# A nanobody on the helical face of FliJ

The surface this nanobody covers is a helical face of the flagellar protein FliJ from Thermotogota, where aromatic and aliphatic side chains lie beside glutamates and lysines. All structures and changes in binding described here are computed predictions, not measurements.

Target sequence: MVIVVFKFRLGKILNLRKREENLLKHEIFDIRNQILLMEKELSVTRKTFREKAESFLNALKEGLSGEKIKEHQIELYLWEEREKEILKKIESLRKREEELLDIYKEKRMERRMMEKLKARRYKNYLRDMDRLSRKHMDEIAERRFWWGNKG

Starting nanobody: QVQLQESGGGLVQPGGSLRLSCAASGDFSRVVAVGWYRQAPGHQRELVAVKFSRGLTLYTESVKGRFTISRDNARKMVYLQMNSLKPEDTAVYYCNALARVNPRSPLDFEYYWGQGTQVTVSS

The two are predicted to dock like this:
């Protein structure tokens, strides 16, 4: 009995789509990690700002020179600008993540459609092989019937 | 350069209210913080309120809950709403701006001051 190997003619395209999907998955993962790191830095920045603001208010209660007041104001401004920079970076990363997620969902859908097509053709191939195997066994049984009865 | 001019001072009874205004001219876009200071006779100039360009507002303890600083960037105005005034609030009030000196040197800052406006709270 000769076994016919299943071949899916769109196999190279399916493999390319799988690779594209995986690359998008990795890029999204990297962006999410960057967002997490930025959120941690944001938390530290906000905590530091609150600490510096409290320090300034406490120092004011005890009296500060005009130059010391200026130094505190500059420091608070610089921390506020740092928070703004981090928030802008997070916004940019979230926009990029959203763009990649839309592309990923489309590529995943396309890949899943090709997997369903491959699965249907494999099911048909198995049905054809079963039909051919039954036909072969029917031919063998028919030959045994003729020879066995005559002999 | 930023030029500041205060107005709205005057005489008021204890418990009364006043609204100080500060008109700015010049390059207000470089102003990173605005504030109000006051100086009573025989005392050092002290901070009353400061407002940073991103909205953070700080008040000295003695005015917290009674005074409100605000900033109108479009009109180049800084305000101090003073409610529940006490005799201890009597002073010359100065408008103040902290501004970048040069856009190319972001760590160089300078104070700019108004001429002051007298607030007197007396029975």
């Amino acid at each position: 009995m000769v076994i016919v190997v299943f071949k899916f003619r769109l196999g190279k395209i399916l493999n390319l789509r799988k690779r594209e999907e995986n690359l998008l998955k990795h890029e999204i993962f990297d962006i999410r990690n960057q967002i997490l790191l930025m959120e941690k830095e944001l938390s530290v920045t906000r905590k530091t700002f609150r600490e510096k603001a409290e320090s300034f208010l406490n120092a004011l209660k005890e009296g500060l020179s005009g130059e010391k007041i200026k130094e505190h104001q500059i420091e608070l401004y610089l921390w506020e600008e740092r928070e703004k920079e981090i928030l802008k970076k997070i916004e940019s990363l979230r926009k990029r993540e959203e763009e990649l997620l839309d592309i990923y969902k489309e590529k995943r859908m396309e890949r899943r459609m090709m997997e369903k097509l491959k699965a249907r053709r494999y099911k048909n191939y198995l049905r054809d092989m079963d039909r051919l195997s039954r036909k072969h066994m029917d031919e063998i049984a028919e030959r045994r019937f003729w020879w066995g009865n005559k002999g | 350069q930023v030029q500041l001019q205060e107005s709205g001072g005057g005489l008021v009874q204890p418990g009364g209210s006043l609204r100080l205004s500060c008109a700015a001219s010049g390059d207000f876009s470089r102003v990173v913080a605005v504030g109000w200071y006051r100086q009573a006779p025989g005392h050092q100039r002290e901070l009353v309120a400061v407002k940073f360009s991103r909205g953070l507002t700080l008040y000295t303890e003695s005015v917290k809950g009674r005074f409100t600083i605000s900033r109108d960037n479009a009109r180049k105005m800084v305000y101090l709403q003073m409610n529940s005034l006490k005799p201890e609030d009597t002073a010359v009030y100065y408008c103040n701006a902290l501004a970048r000196v040069n856009p190319r040197s972001p760590l160089d800052f300078e104070y700019y001051w108004g001429q002051g406006t007298q607030v007197t709270v007396s029975s």

Numbering runs sequentially along each chain rather than by an antibody scheme. Substitutions are always in the binder, and each candidate is compared with the template, the best design so far.

## The CDR2 and CDR3 contacts

The first candidate is V50Y+F109M+E110W. V50 grazes target F56 and Q73, and E110 has no steady partner. F109 packs on target I74 and Y77, its backbone hydrogen-bonding to target K70. The set is predicted to be deleterious. No reliable pose emerges, and the cause cannot be assigned to one substitution.

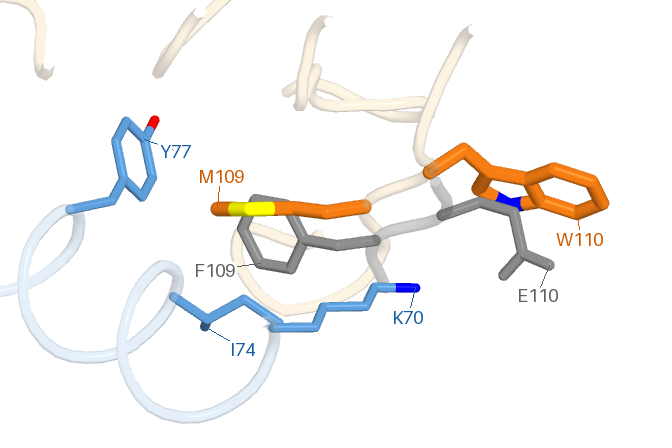
F109M+E110W near target K70, I74 and Y77, with old side chains gray, new ones orange and target residues blue. The close-ups each come from a single predicted structure, whose polar contacts are dashed; some don't hold up in repeat predictions, and the text doesn't count them.

F52N+L98I+R100K changes F52, which lies against target Q73, L76, Y77 and E80; L98, against target K70, Q73 and I74; and R100, hydrogen-bonded to target Y77. A large loss is predicted, with no dependable pose. Removing the broad phenyl ring is one plausible cause.

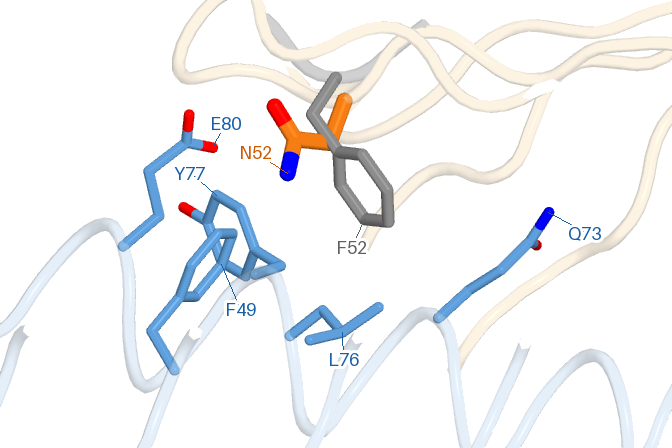
F52N overlaid on the template's pose, with target F49, Q73, L76, Y77 and E80.

L56F replaces a CDR2 leucine that touches target F49. It is computed to be favorable and becomes the template. The ring keeps that contact and reaches target A53, probably covering more nonpolar surface, although framework Y37 loses its hydrogen bond to target Q73.

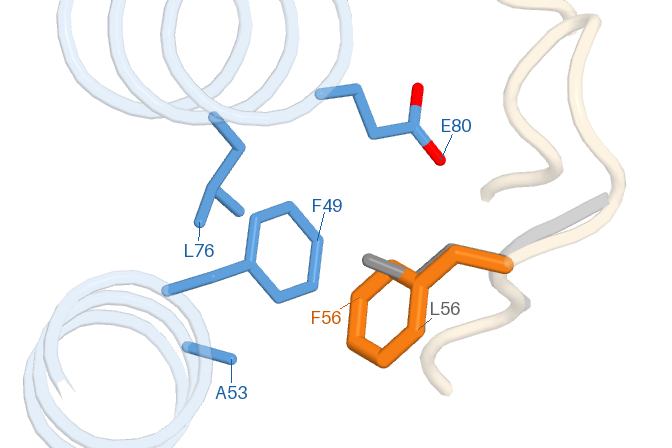
L56F with target F49, A53, L76 and E80.

## Around target Y77, E80 and K70

V32N+R54T+Y111S spans all three loops. V32 in CDR1 rests on target Y77, R54 on target E80 and K84, and Y111 packs and hydrogen-bonds with target K70 and Q73. The candidate is inferior by the score. N32 and T54 hydrogen-bond to target Y77 and E80 respectively, but S111 only touches target K70, and F109 loses its backbone bond. The new bonds apparently do not repay the losses.

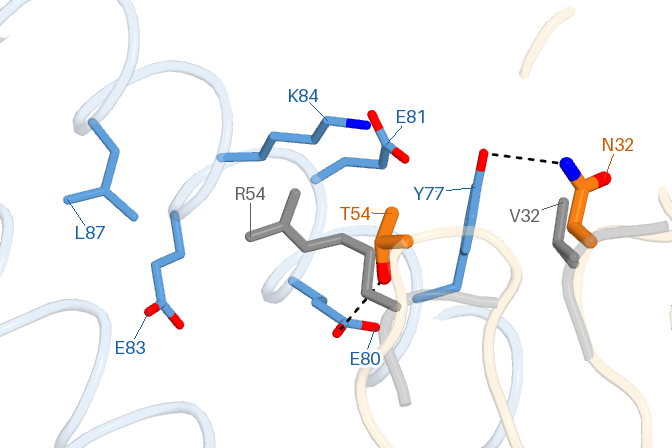
R54T+V32N with target Y77, E80, E81 and K84.

In F56W+L58F+Y111E, binder F56 starts on target F49 and A53, L58 on target F56 and L57, and Y111 on target K70 and Q73. The combination is expected to reduce affinity. W56 hydrogen-bonds to target E80 and F58 adds target A53 and L76, while E111 makes no salt bridge to target K70 and F109's backbone bond disappears. Wider CDR2 contact may not offset the thinner CDR3 contact.

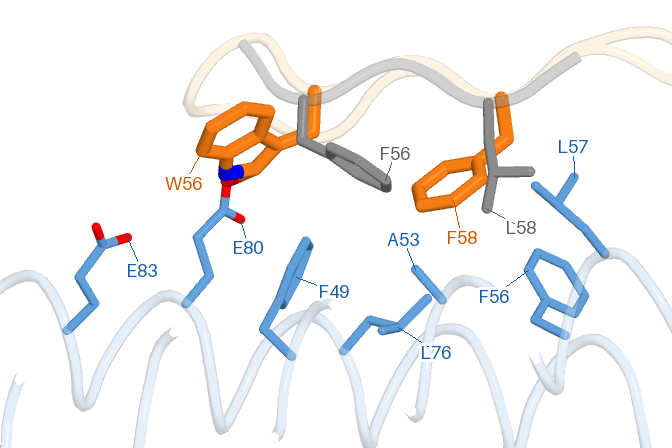
L58F+F56W with target F49, A53, F56, L57, L76 and E80.

V32N alone replaces the valine against target Y77 and is computed to be unfavorable. The asparagine touches the ring without hydrogen-bonding, and F109 again loses its backbone bond. A polar amide seems a poor trade for valine in these surroundings.

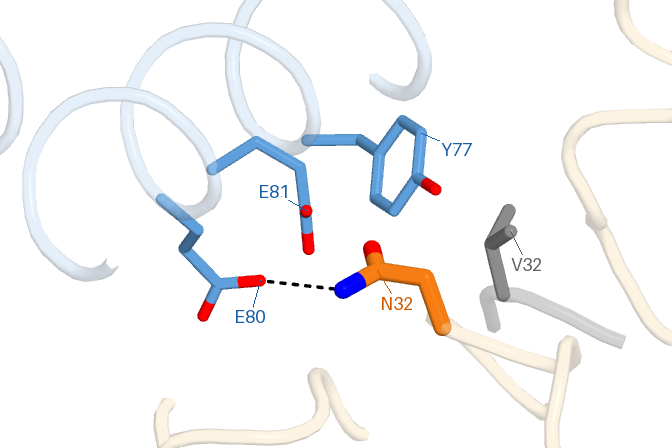
V32N with target Y77, E80 and E81.

Y111S alone removes the tyrosine bonded to target Q73 and the backbone of target K70. It is predicted to be neutral, and the template stays. Serine still touches target K70, and binder N96 picks up a hydrogen bond to target Q73, which may compensate.

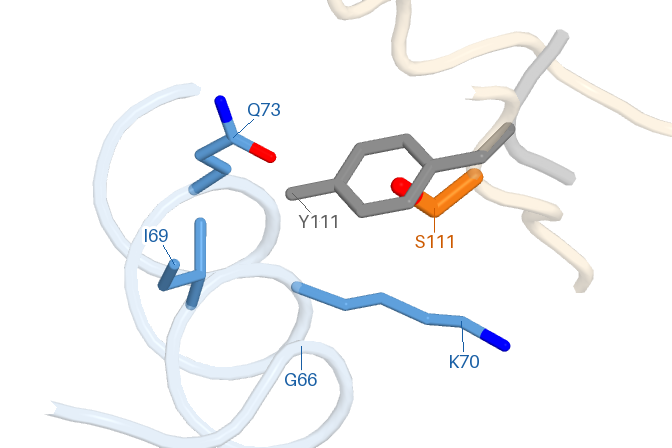
Y111S with target G66, I69, K70 and Q73.

## The patch around target F49 and its neighbors

F52K+G55H+L58Y alters F52, spread over target Q73, L76, Y77 and E80; G55, just reaching target E80; and L58, on target F56 and L57. It is strongly deleterious in the prediction and has no credible pose. Putting charge into a largely nonpolar contact could contribute, as could crowding.

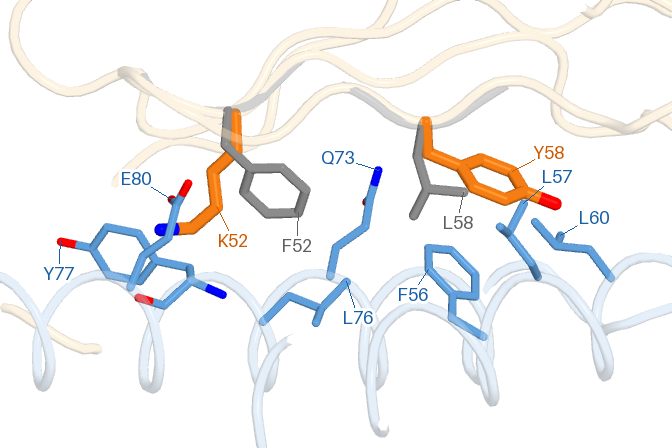
F52K+L58Y overlaid on the template's pose, with target F56, L57, L76, Y77 and E80.

V32N+F56R exchanges the valine on target Y77 and the phenylalanine on target F49 and A53. The result is a predicted loss. N32 hydrogen-bonds to target Y77, and R56 forms a salt bridge with target E83 but approaches target R46. Repulsion may contribute, though V32N is already unfavorable alone.

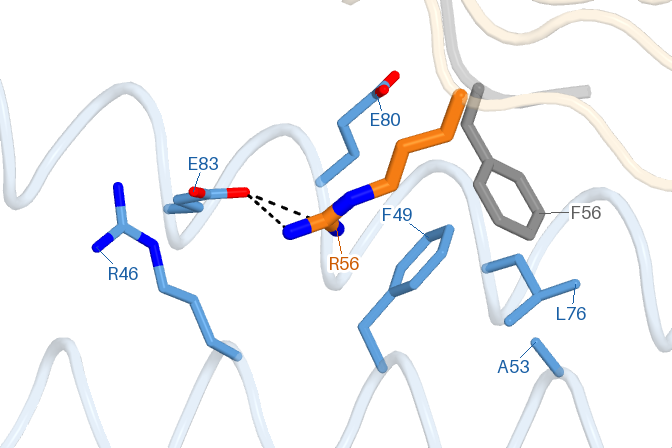
F56R with target R46, F49, A53, E80 and E83.

L58Q+L98Y replaces one leucine on target F56 and L57 and another on target K70 and Q73. The pair is expected to reduce affinity sharply, and the pose becomes uncertain. Added polarity at the first site or bulk at the second could be responsible.

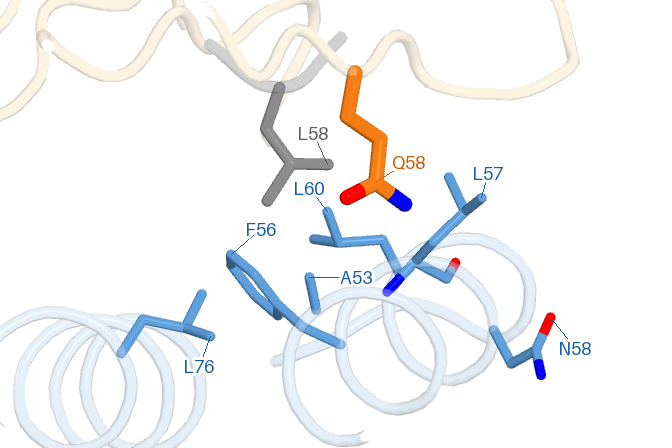
L58Q with target A53, F56, L57 and L60.

F56A+R104G+E110G trims the binder ring on target F49 and A53, along with R104, which has no lasting contact, and E110, which brushes target K70. The prediction is essentially unchanged, so the template stands. A56 still touches target F49, and the backbone of binder residues 54 to 56 hydrogen-bonds to target E80, perhaps making up for the ring.

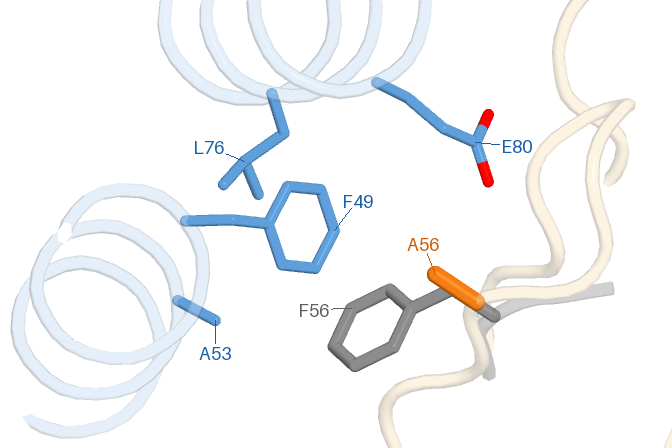
F56A with target F49, A53, L76 and E80.

Y59L+L98I+Y111R changes Y59, marginally in contact with target L57, plus L98 and Y111, both on target K70 and Q73. It is far inferior by the score, without a trustworthy pose. Arginine near target K70 or isoleucine's branching may fit badly, but neither is isolated.

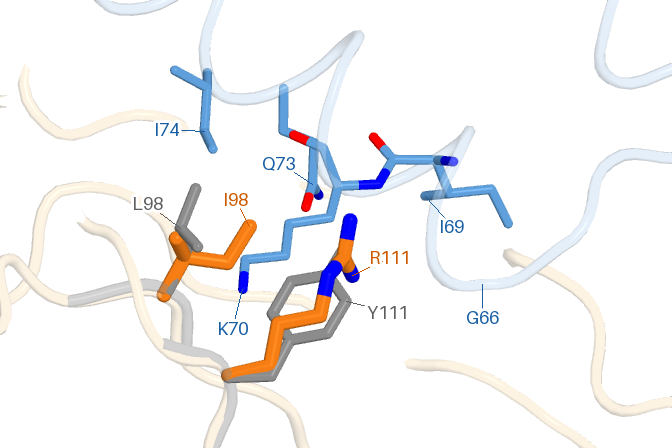
Y111R+L98I overlaid on the template's pose, with target I69, K70, Q73 and I74.

## The glutamates and target Q73

S53D+R54T+F56R rewrites part of CDR2. S53 has no steady contact, R54 lies on target E80 and K84, and binder F56 on target F49 and A53. The set is predicted to be beneficial and becomes the template. D53 hydrogen-bonds to target Y77 and T54 to target E80. R56 keeps target F49 while forming salt bridges with target E80 and E83. This polar network plausibly outweighs some lost nonpolar packing, though no substitution can be credited alone.

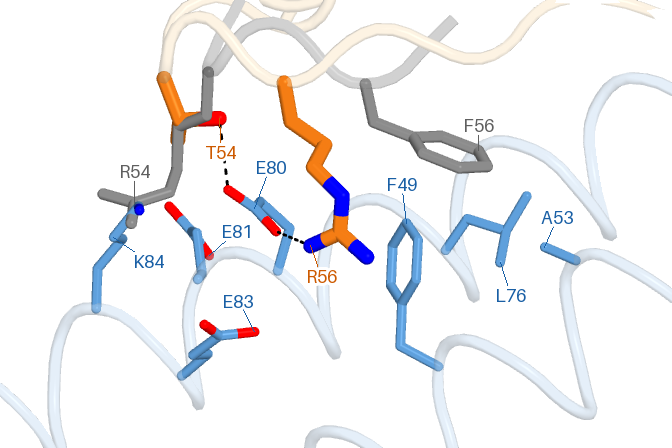
F56R+R54T with target F49, E80, E83 and K84.

L98R+F109V+Y111F targets CDR3, where L98 touches target Q73 and I74, F109 covers target I74, Y77 and L78, and Y111 hydrogen-bonds to target Q73. It is computed to be very unfavorable, with no reliable pose. Adding charge and shrinking a ring may both disrupt packing around target I74.

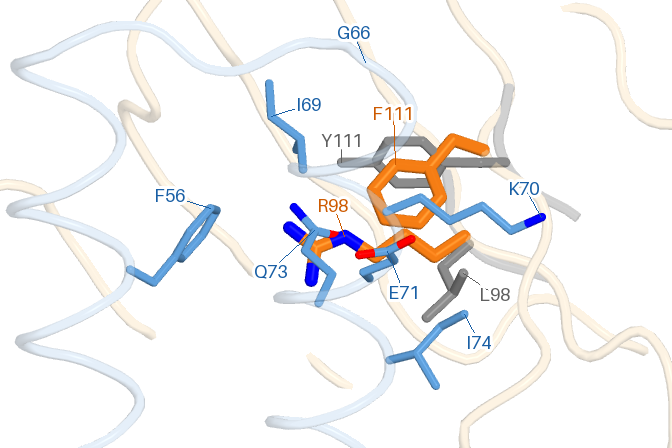
Y111F+L98R overlaid on the template's pose, with target K70, Q73 and I74.

V32N+Y111S replaces the valine on target Y77 and the tyrosine on target I69, K70 and Q73. The pair is expected to enhance affinity and is carried forward. N32 hydrogen-bonds to target Y77, S111 and N96 both bond to target Q73, and framework Q44 gains target K61 and E62. Neither substitution helps alone on the earlier template, and together with R54T they fare worse there, so the gain probably depends on the remodelled CDR2.

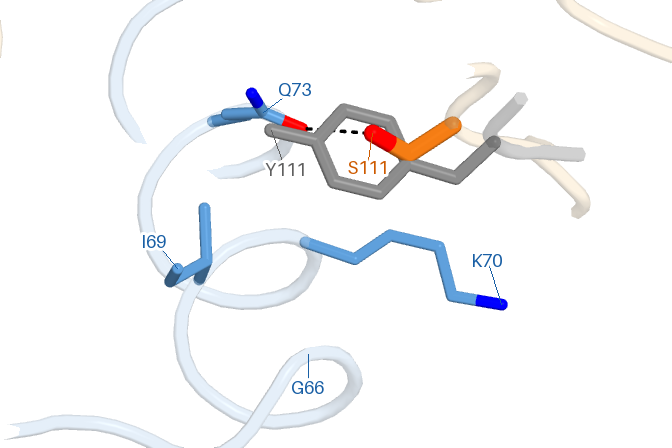
Y111S with target G66, I69, K70 and Q73.

T54F replaces a threonine that hydrogen-bonds to target E80 and touches target K84. It is predicted to be deleterious. The ring packs on target Y77, E81 and K84 but gives up target E80, suggesting that the hydroxyl is worth more here than bulk.

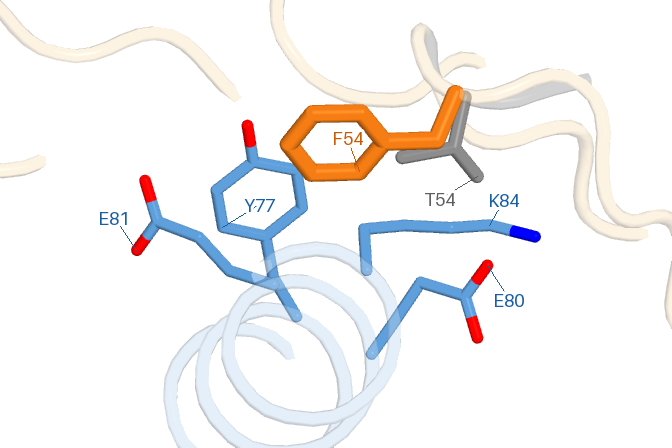
T54F with target Y77, E80, E81 and K84.

F52G+R56K+N96I changes F52 on target F49, L76, Y77 and E80, R56 at target E80 and E83, and N96 at target Q73. A large predicted loss follows, and the pose is unresolved. Glycine would leave a gap and isoleucine cannot make the side-chain hydrogen bond, so lysine's part is unknown.

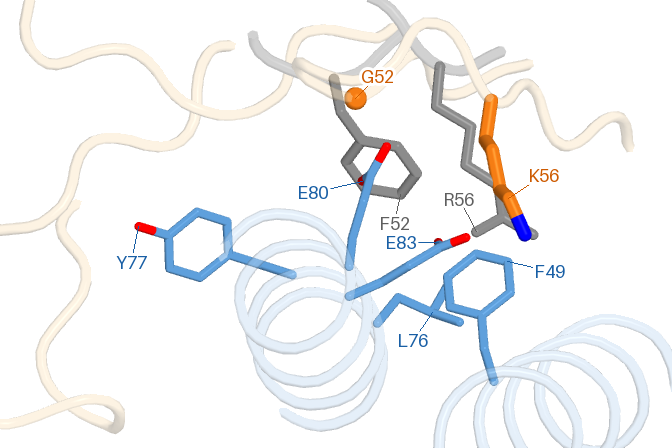
R56K+F52G with target F49, L76, Y77, E80 and E83.

D53Y+S111A replaces side chains hydrogen-bonded to target Y77 and Q73, respectively. It is inferior by the score. Y53 and A111 still touch target Y77 and K70, but both bonds are gone, a likely cost even though R100 gains one to target Y77.

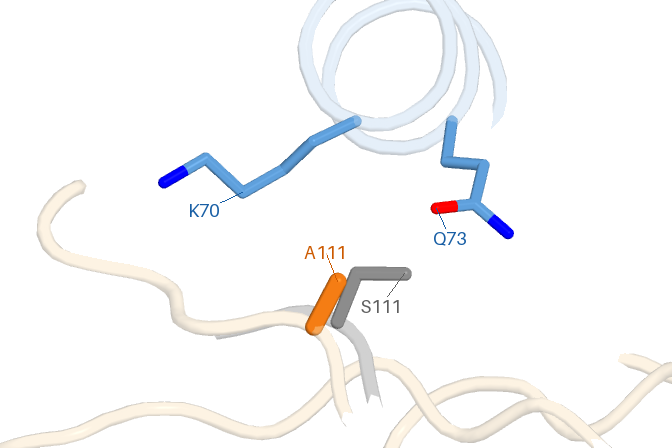
S111A with target K70 and Q73.

## The whole interface

The best design carries V32N+S53D+R54T+L56R+Y111S. It has a confidently modelled interface and is predicted to bind far better than the starting nanobody.

Final sequence: QVQLQESGGGLVQPGGSLRLSCAASGDFSRVNAVGWYRQAPGHQRELVAVKFDTGRTLYTESVKGRFTISRDNARKMVYLQMNSLKPEDTAVYYCNALARVNPRSPLDFESYWGQGTQVTVSS

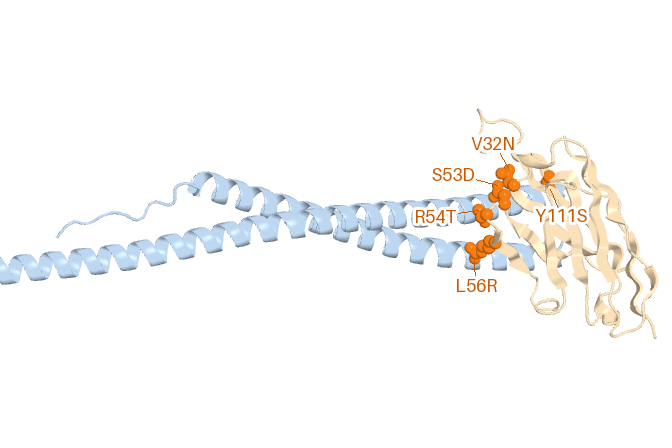
The final complex, with the target pale blue, the binder pale orange and side chains that differ from the start as orange spheres.

The predictions favor a nonpolar center with polar partners around it. Binder F52 covers target F49, L76 and Y77, while L98 and F109 pack around target I74. Every candidate altering one of these loses its pose, though always with other substitutions present. Keeping them, and L58, is the safer choice.

At the edges, the predictions favor R56 against target E80 and E83, a small hydroxyl at binder position 54 for target E80, D53 and N32 for target Y77, and N96 and S111 for target Q73. These work as a set, since N32 and R56 also appear in inferior candidates on the earlier template. The changes to avoid are shrinking or charging the central side chains and trading the edge hydrogen bonds for nonpolar contact.